An exposed tryptophan, set on a helix among largely hydrophobic neighbours, marks this site on an endonuclease domain-containing protein from Microbacteriaceae. The binder is a nanobody, numbered sequentially along its chain. All structures and outcomes here are computed predictions, untested by experiment.

Target sequence: MPGAGLAVRFQQVVAGHRVDALIGERLVVQLDGFAFHSTAADRTRDAAHDRELVARGYTVLRFTYSEVLHRWDVVERSIARAIAQGAHLAR

Starting nanobody and first baseline: DVQLQESGGGLVQAGGSLRLSCAASGSIASLLSVGWWRQAPGKEREFVARIFLGRLIKLADSVKGRFTISIDSAENTLALQMNRLKPEDTAVYYCFATNGGRYWGQGTQVTVSS

This is the structural model for those sequences.
Amino acid sequence: MPGAGLAVRFQQVVAGHRVDALIGERLVVQLDGFAFHSTAADRTRDAAHDRELVARGYTVLRFTYSEVLHRWDVVERSIARAIAQGAHLAR
Amino acid sequence: DVQLQESGGGLVQAGGSLRLSCAASGSIASLLSVGWWRQAPGKEREFVARIFLGRLIKLADSVKGRFTISIDSAENTLALQMNRLKPEDTAVYYCFATNGGRYWGQGTQVTVSS
Repeated sequence: MPGAGLAVRFQQVVAGHRVDALIGERLVVQLDGFAFHSTAADRTRDAAHDRELVARGYTVLRFTYSEVLHRWDVVERSIARAIAQGAHLAR
Repeated sequence: DVQLQESGGGLVQAGGSLRLSCAASGSIASLLSVGWWRQAPGKEREFVARIFLGRLIKLADSVKGRFTISIDSAENTLALQMNRLKPEDTAVYYCFATNGGRYWGQGTQVTVSS
């Protein structure tokens, strides 16, 4: 069953970076900072952190505030697909 | 599997309040998404409220300002506080969660009389 043994941890520090969620061992979910409008420097830093995680073997899904509010179907489906493909499992 | 069980439904007069609770077989605070949907007679199931990543709340436009969704970590429950109830809020309310798969409770009836 896809949900059996699935561990979800929020606000986890992964490879020196705080992530919004870690699903299992290797699936990272990031939500853009919606509390205030981010700067270009903030977005560049986030992109670099995501690339570092990918280089270290993590799968990273990053969603915008707009996607979570208005395209929930996309958010839910993206996470479910990654889990079905085993992206959360240890290598 | 995540098992979900709703409680707190009942009959209430228009303008009144009601609080629904949803218990989960595992830790509700660590589910990716938890929320509420409802289904009125003869209508399709419709979204009411959701919490994503334990903190991002979405409410349907029709309930904004009247309903509040929260997680009670101490009781391990998801709550829906419903205020200023209207007859149009009459429906079966379903607790809903995702954590890779989709999980539904059995539903609890809320009836708002005029």

True or false: G54Y/R55S/G100A would favor binding? False; predicted binding is far worse, with no reliable placement of the nanobody. The replacements remove binder Arg55's salt bridge to target Asp20 and enlarge glycines lying near target Phe10 and Ile83. Lost charge pairing or crowding could be responsible.

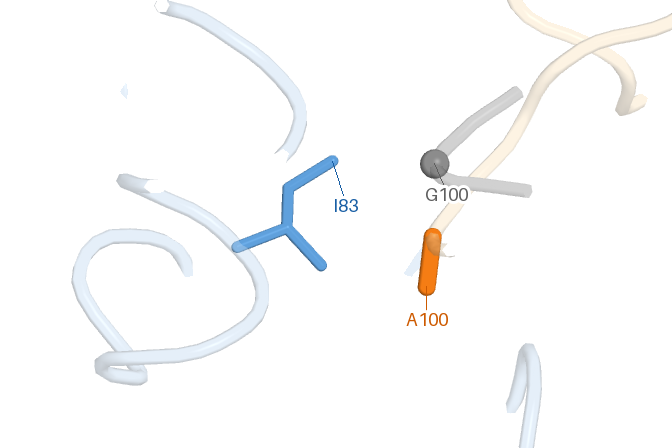
G100A near target Ile83, with the old side chain gray, the new one orange and target residues blue. Each close-up shows one of several predicted models, with close polar atoms joined by dashes; the text counts only contacts that most of the models share.

Can K58S be regarded as beneficial? Yes, predicted binding improves, and this becomes the baseline. In CDR2, binder Lys58 lay against target Leu69 and hydrogen-bonded to its backbone; serine only grazes Val68 and Leu69. Meanwhile binder Leu53 reaches target Ala21, and binder Asn99 bonds to target Leu6's backbone, so the shorter side chain may let the nanobody settle better.

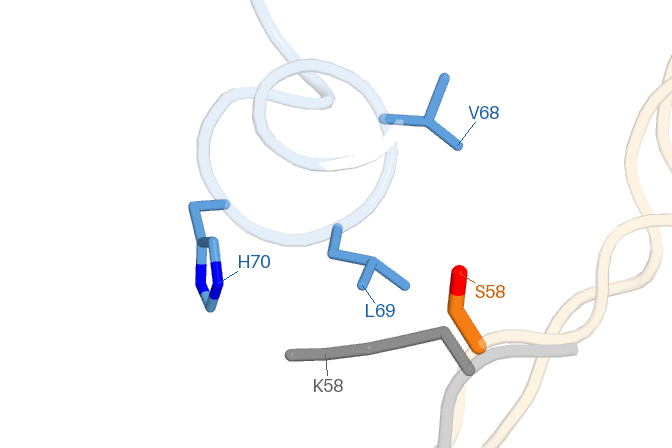
K58S beside target Val68, Leu69 and His70.

Does the nanobody bind better with F52Y/L53F? Yes, better in the model, and both CDR2 replacements are kept. Leucine 53 met target Phe10, Ala21 and Leu31; phenylalanine spans Phe10, Val29, Leu31, Val68, Trp72, Val75 and Ile79. Binder residue 52 gives up target Leu31, Val75 and Ile79 and now rests on Val68, Leu69 and Trp72. The ring at 53 seems to fill a hydrophobic pocket between strands and helices, though neither replacement is tested alone.

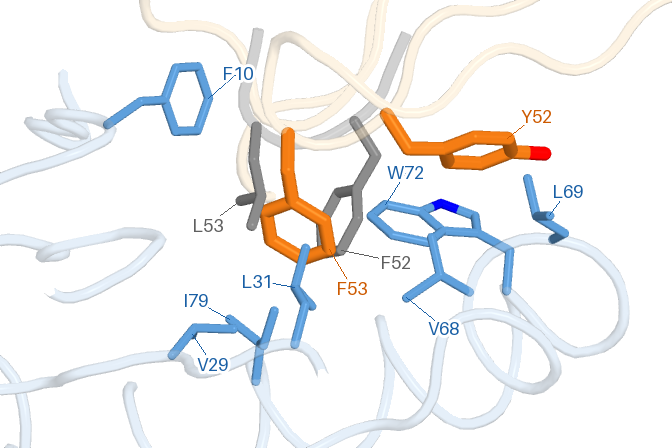
F52Y/L53F among target Phe10, Leu31, Val68, Trp72 and Ile79.

Is G54I a help, a hindrance, or neither? Neither, by prediction, so the baseline stays. Isoleucine leans on target Phe10, which glycine only brushed, but binder Phe53 loses target Ile79. The gain and loss may cancel.

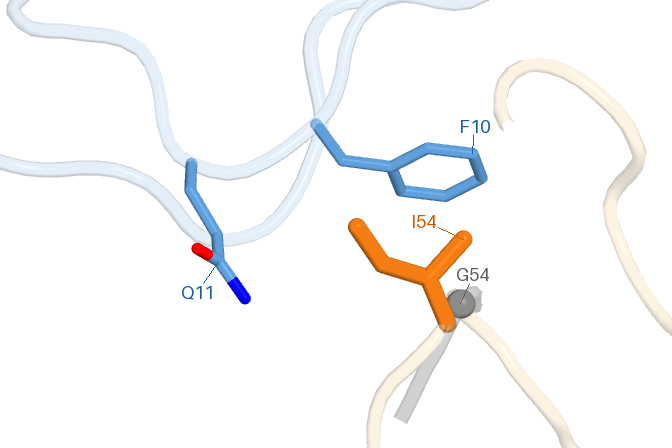
G54I beside target Phe10 and Gln11.

Judge the L32Y/F53I variant: does binding drop? Yes, predicted binding drops sharply. In CDR1, residue 32 keeps target Trp72 and trades Val8 for Pro2 and Ile79. Binder Ile53 retains only target Phe10, Leu31 and Trp72, suggesting an underfilled pocket, although the tyrosine may share the blame.

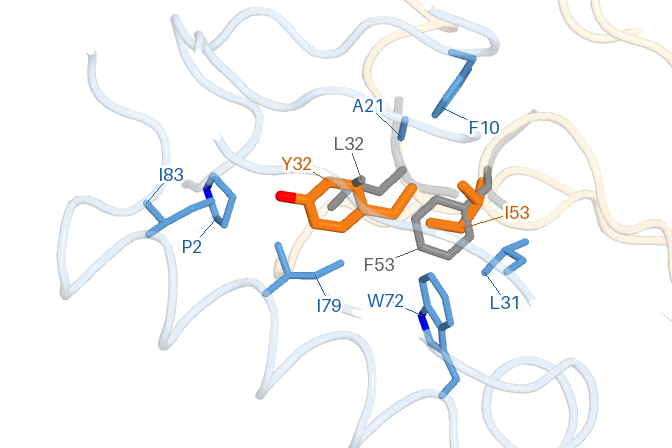
L32Y/F53I with target Pro2, Phe10, Leu31, Trp72 and Ile79.

Does the R50H/Y52H/Y103L variant bind less or more avidly than the baseline? Less avidly, the model predicts. Binder His52 loses the tyrosine's contact with target Leu69, and binder residue 50 loses its faint touch on target Trp72. Binder position 103 has no stable contact either way. The smaller, more polar ring at 52 is a plausible cause.

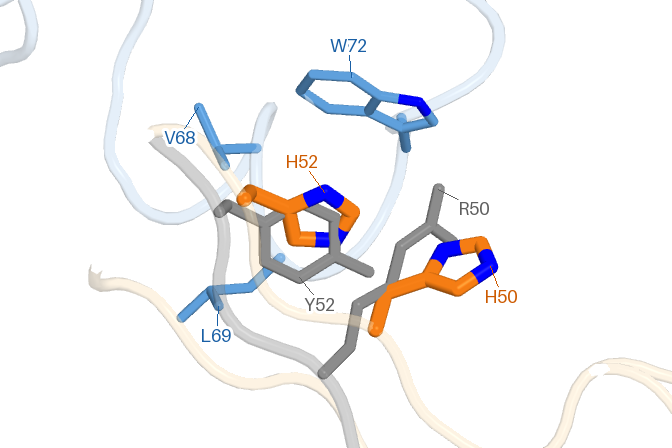
R50H/Y52H near target Val68, Leu69 and Trp72.

True or false: F53G/N99G/R102Q would favor binding? False; it is predicted to be far worse, and no dependable complex emerges. The binder loses its pocket-filling ring and, in CDR3, both Asn99's light contacts and Arg102's salt bridge to target Glu76. Their separate costs are unknown.

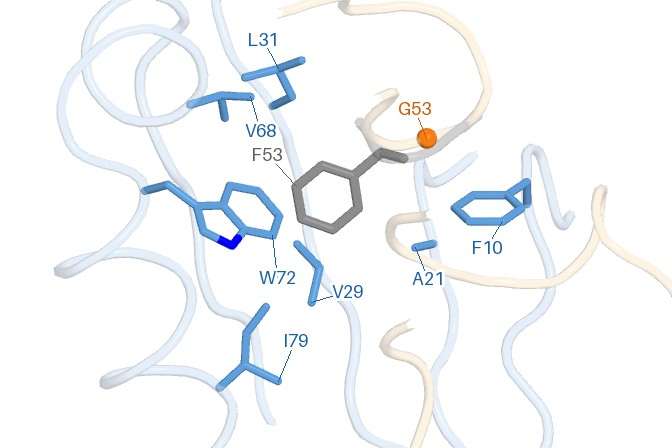
F53G amid target Phe10, Val29, Leu31, Trp72 and Ile79.

Can L56R/G101T be regarded as beneficial? No, it is strongly detrimental in the model. Binder Leu56 lay against target Tyr65 and Val68; arginine instead pairs with Asp20 and meets Leu31 and Phe34. Binder residue 101 loses a faint touch on target Pro2. The nanobody shifts and its Phe53 leaves target Val68, so the new salt bridge apparently cannot repay the disturbed packing.

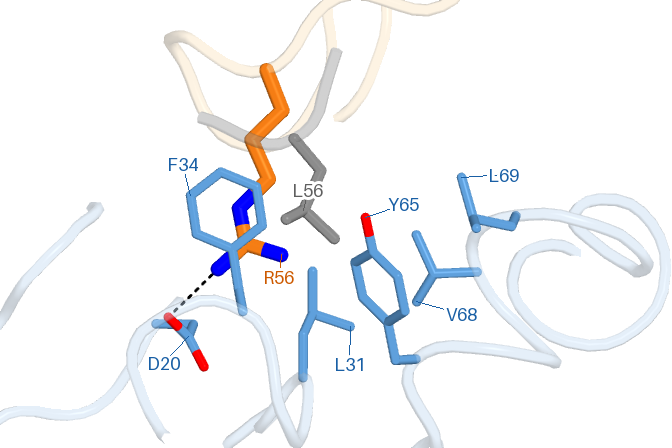
L56R with target Asp20, Leu31, Phe34, Tyr65 and Val68.

Does the nanobody bind better with S33I/L56I/G100L? Yes, predicted binding is better, and all three join the baseline. Binder Ile33 presses on target Trp72, which serine scarcely reached. Binder Ile56 adds target Leu69 to Tyr65 and Val68. In CDR3, Leu100 covers target Leu6, Glu76 and Ala80, where glycine only grazed Pro2. Added nonpolar burial probably helps, but the credit cannot be divided.

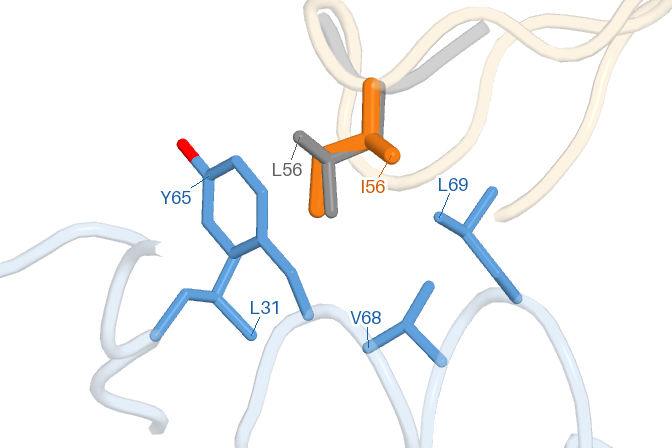
L56I beside target Leu31, Tyr65, Val68 and Leu69.

What is the verdict on Y52F: help, hindrance, or neither? Neither, really, in the prediction, and tyrosine stays. Both rings contact target Val68, Leu69 and Trp72, so the hydroxyl appears dispensable.

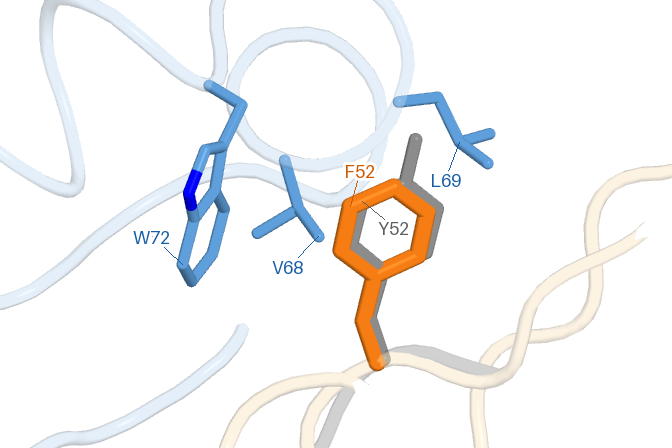
Y52F against target Val68, Leu69 and Trp72.

Judge the I56F variant: does binding drop? Yes, the computed drop is large. The ring abandons target Tyr65, Val68 and Leu69 for Leu31 and Phe34. Binder Phe53 loses target Val75 and Ile79, and binder Arg55 loses its hydrogen bond to target Tyr65. Extra bulk here seems to pull CDR2 off the helices.

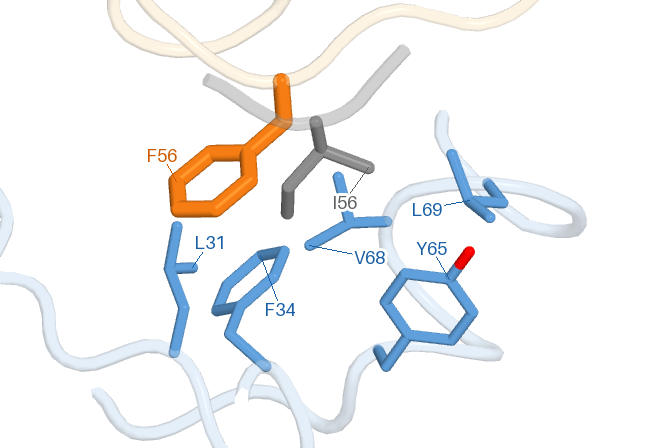
I56F with target Leu31, Phe34, Tyr65, Val68 and Leu69.

Does the I33L variant bind less or more avidly? About equally, as modelled, so isoleucine stays. Either isomer rests against target Trp72, suggesting some freedom of shape here. A new hydrogen bond from binder Thr98 to target Glu76 brings no evident gain.

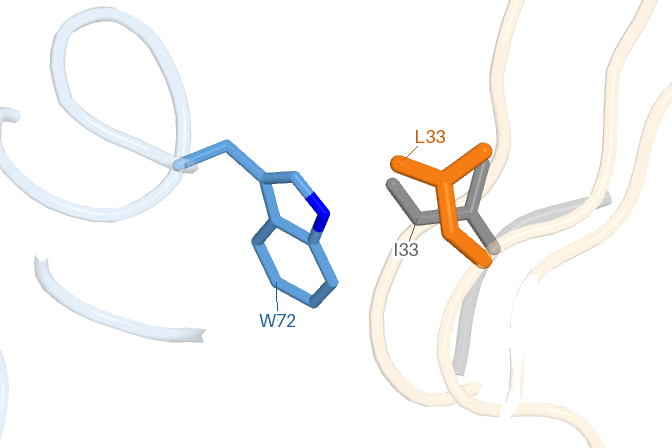
I33L beside target Trp72.

True or false: S30W/Y52L would favor binding? False; it is expected to disfavor binding greatly. In CDR1, Ser30 sat against target Val8, whereas tryptophan only skims Pro2 and Val8. Binder Leu52 keeps target Val68 and Trp72 but loses Leu69. Either replacement could be costly, and the larger side chain at 30 buys no firmer contact.

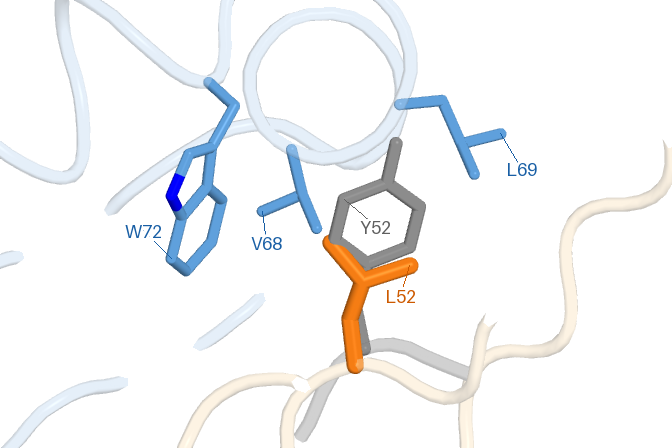
Y52L near target Val68, Leu69 and Trp72.

Can F53E be regarded as beneficial? No, it is predicted to be severely detrimental, leaving no trustworthy binding geometry. Phenylalanine was enclosed by nonpolar target residues, including Phe10, Leu31 and Ile79. A carboxylate there would probably have to shed water without finding a charged partner.

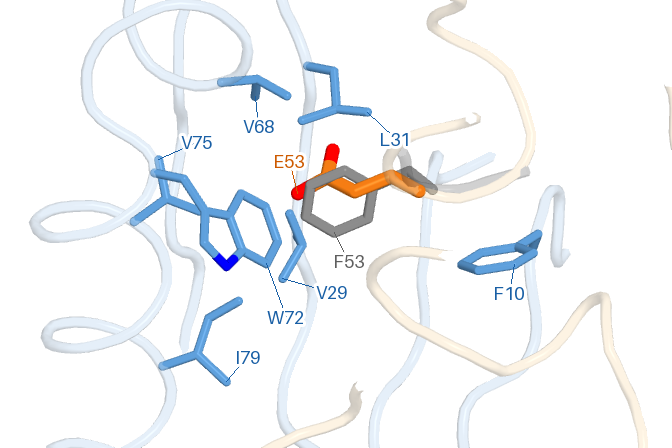
F53E laid onto the earlier design's pose, among target Phe10, Leu31, Trp72 and Ile79.

Does the nanobody bind better with A29V/I56W? No, far worse by prediction. Binder residue 29 makes only glancing contact before and after. Binder Trp56 keeps target Tyr65 but exchanges Val68 and Leu69 for Leu31, Gly33 and Phe34, while binder Phe53 loses target Val68 and Val75. The resemblance to I56F points to excess bulk.

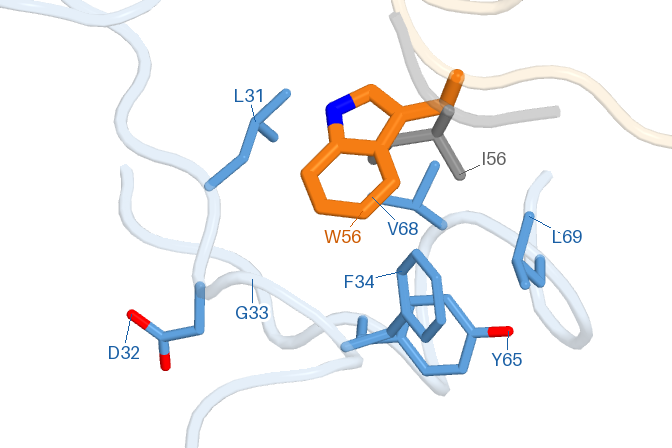
I56W with target Leu31, Gly33, Phe34, Tyr65 and Val68.

Is Y52R a help, a hindrance, or neither? A major hindrance in the model. Arginine still meets target Val68 and Trp72, and even hydrogen-bonds to Val68's backbone, but it loses Leu69, and binder Phe53 loses target Ile79. A flexible, charged chain seems a poor substitute for the ring.

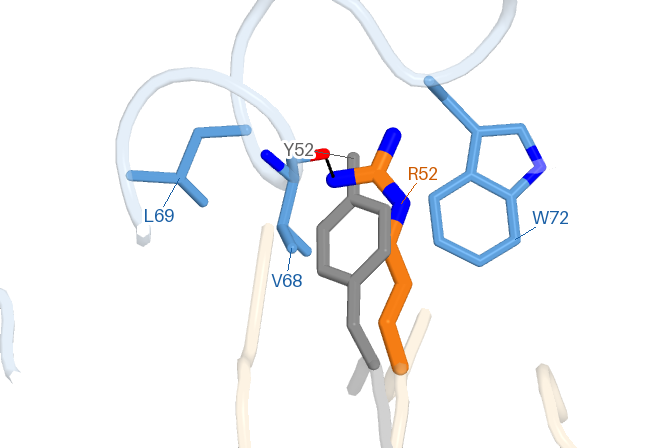
Y52R beside target Val68, Leu69 and Trp72.

Judge the Y52V variant: does binding drop? Yes, predicted binding falls steeply. Valine holds target Val68 but reaches neither Leu69 nor Trp72, and binder Phe53 loses target Val68, Val75 and Ile79. The ring at 52 may therefore also help to seat its neighbour.

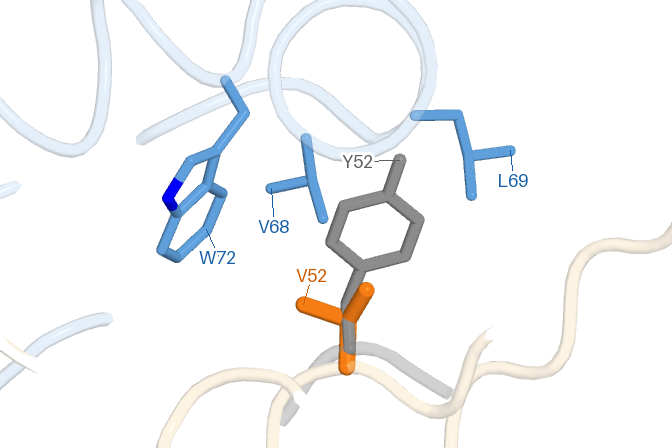
Y52V with target Val68, Leu69 and Trp72.

Does the S30A/L100V variant bind less or more avidly? Less avidly, as computed. Binder Ala30 has only a light touch on target Val8, where serine sat closely. Binder Val100 keeps target Leu6 but loses Glu76 and Ala80. Valine may be too short, though its effect is not isolated.

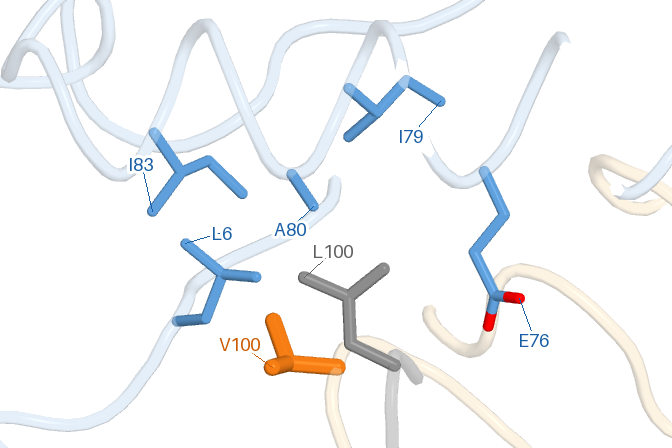
L100V near target Leu6, Glu76 and Ala80.

True or false: F53Y/G54A/I56L would favor binding? False; the prediction is far worse, with no reliable pose from which to read new contacts. Leucine at binder position 56 served in earlier baselines, so suspicion falls on a hydroxyl entering the nonpolar pocket or on lost glycine flexibility in CDR2.

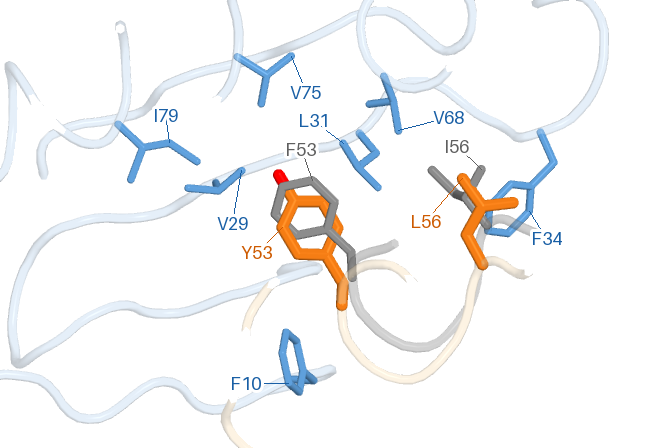
F53Y/I56L among target Phe10, Val29, Leu31, Val68 and Ile79.

The best design overall carries S33I/F52Y/L53F/L56I/K58S/G100L and is predicted to bind far better than the starting nanobody.

Final sequence: DVQLQESGGGLVQAGGSLRLSCAASGSIASLLIVGWWRQAPGKEREFVARIYFGRIISLADSVKGRFTISIDSAENTLALQMNRLKPEDTAVYYCFATNLGRYWGQGTQVTVSS

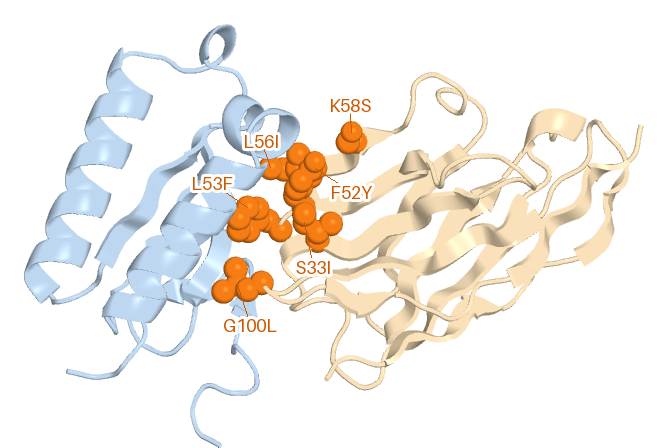
The whole final complex, target pale blue and binder pale orange, with side chains that differ from the start as orange spheres.

The predictions favor a hydrophobic interface centred on CDR2. Binder Phe53 fills the pocket between the target's strands and helices, tyrosine or phenylalanine at 52 covers target Val68, Leu69 and Trp72, and a medium aliphatic residue at 56 meets the target's Tyr65 helix. At binder position 58, serine is preferred to lysine.

Around that core, the favored designs put binder Leu32 and an isoleucine or leucine at 33 against target Trp72, binder Ser30 against target Val8, and binder Leu100 across target Leu6 and Ala80. They keep salt bridges from binder Arg55 and Arg102 to target Asp20 and Glu76, respectively. On the binder, the predictions argue against charge at 53, non-aromatic residues at 52 and large rings at 56. Less certainly, because other replacements came with them, they also disfavor a smaller or hydroxyl-bearing residue at 53, histidine at 52 and arginine at 56.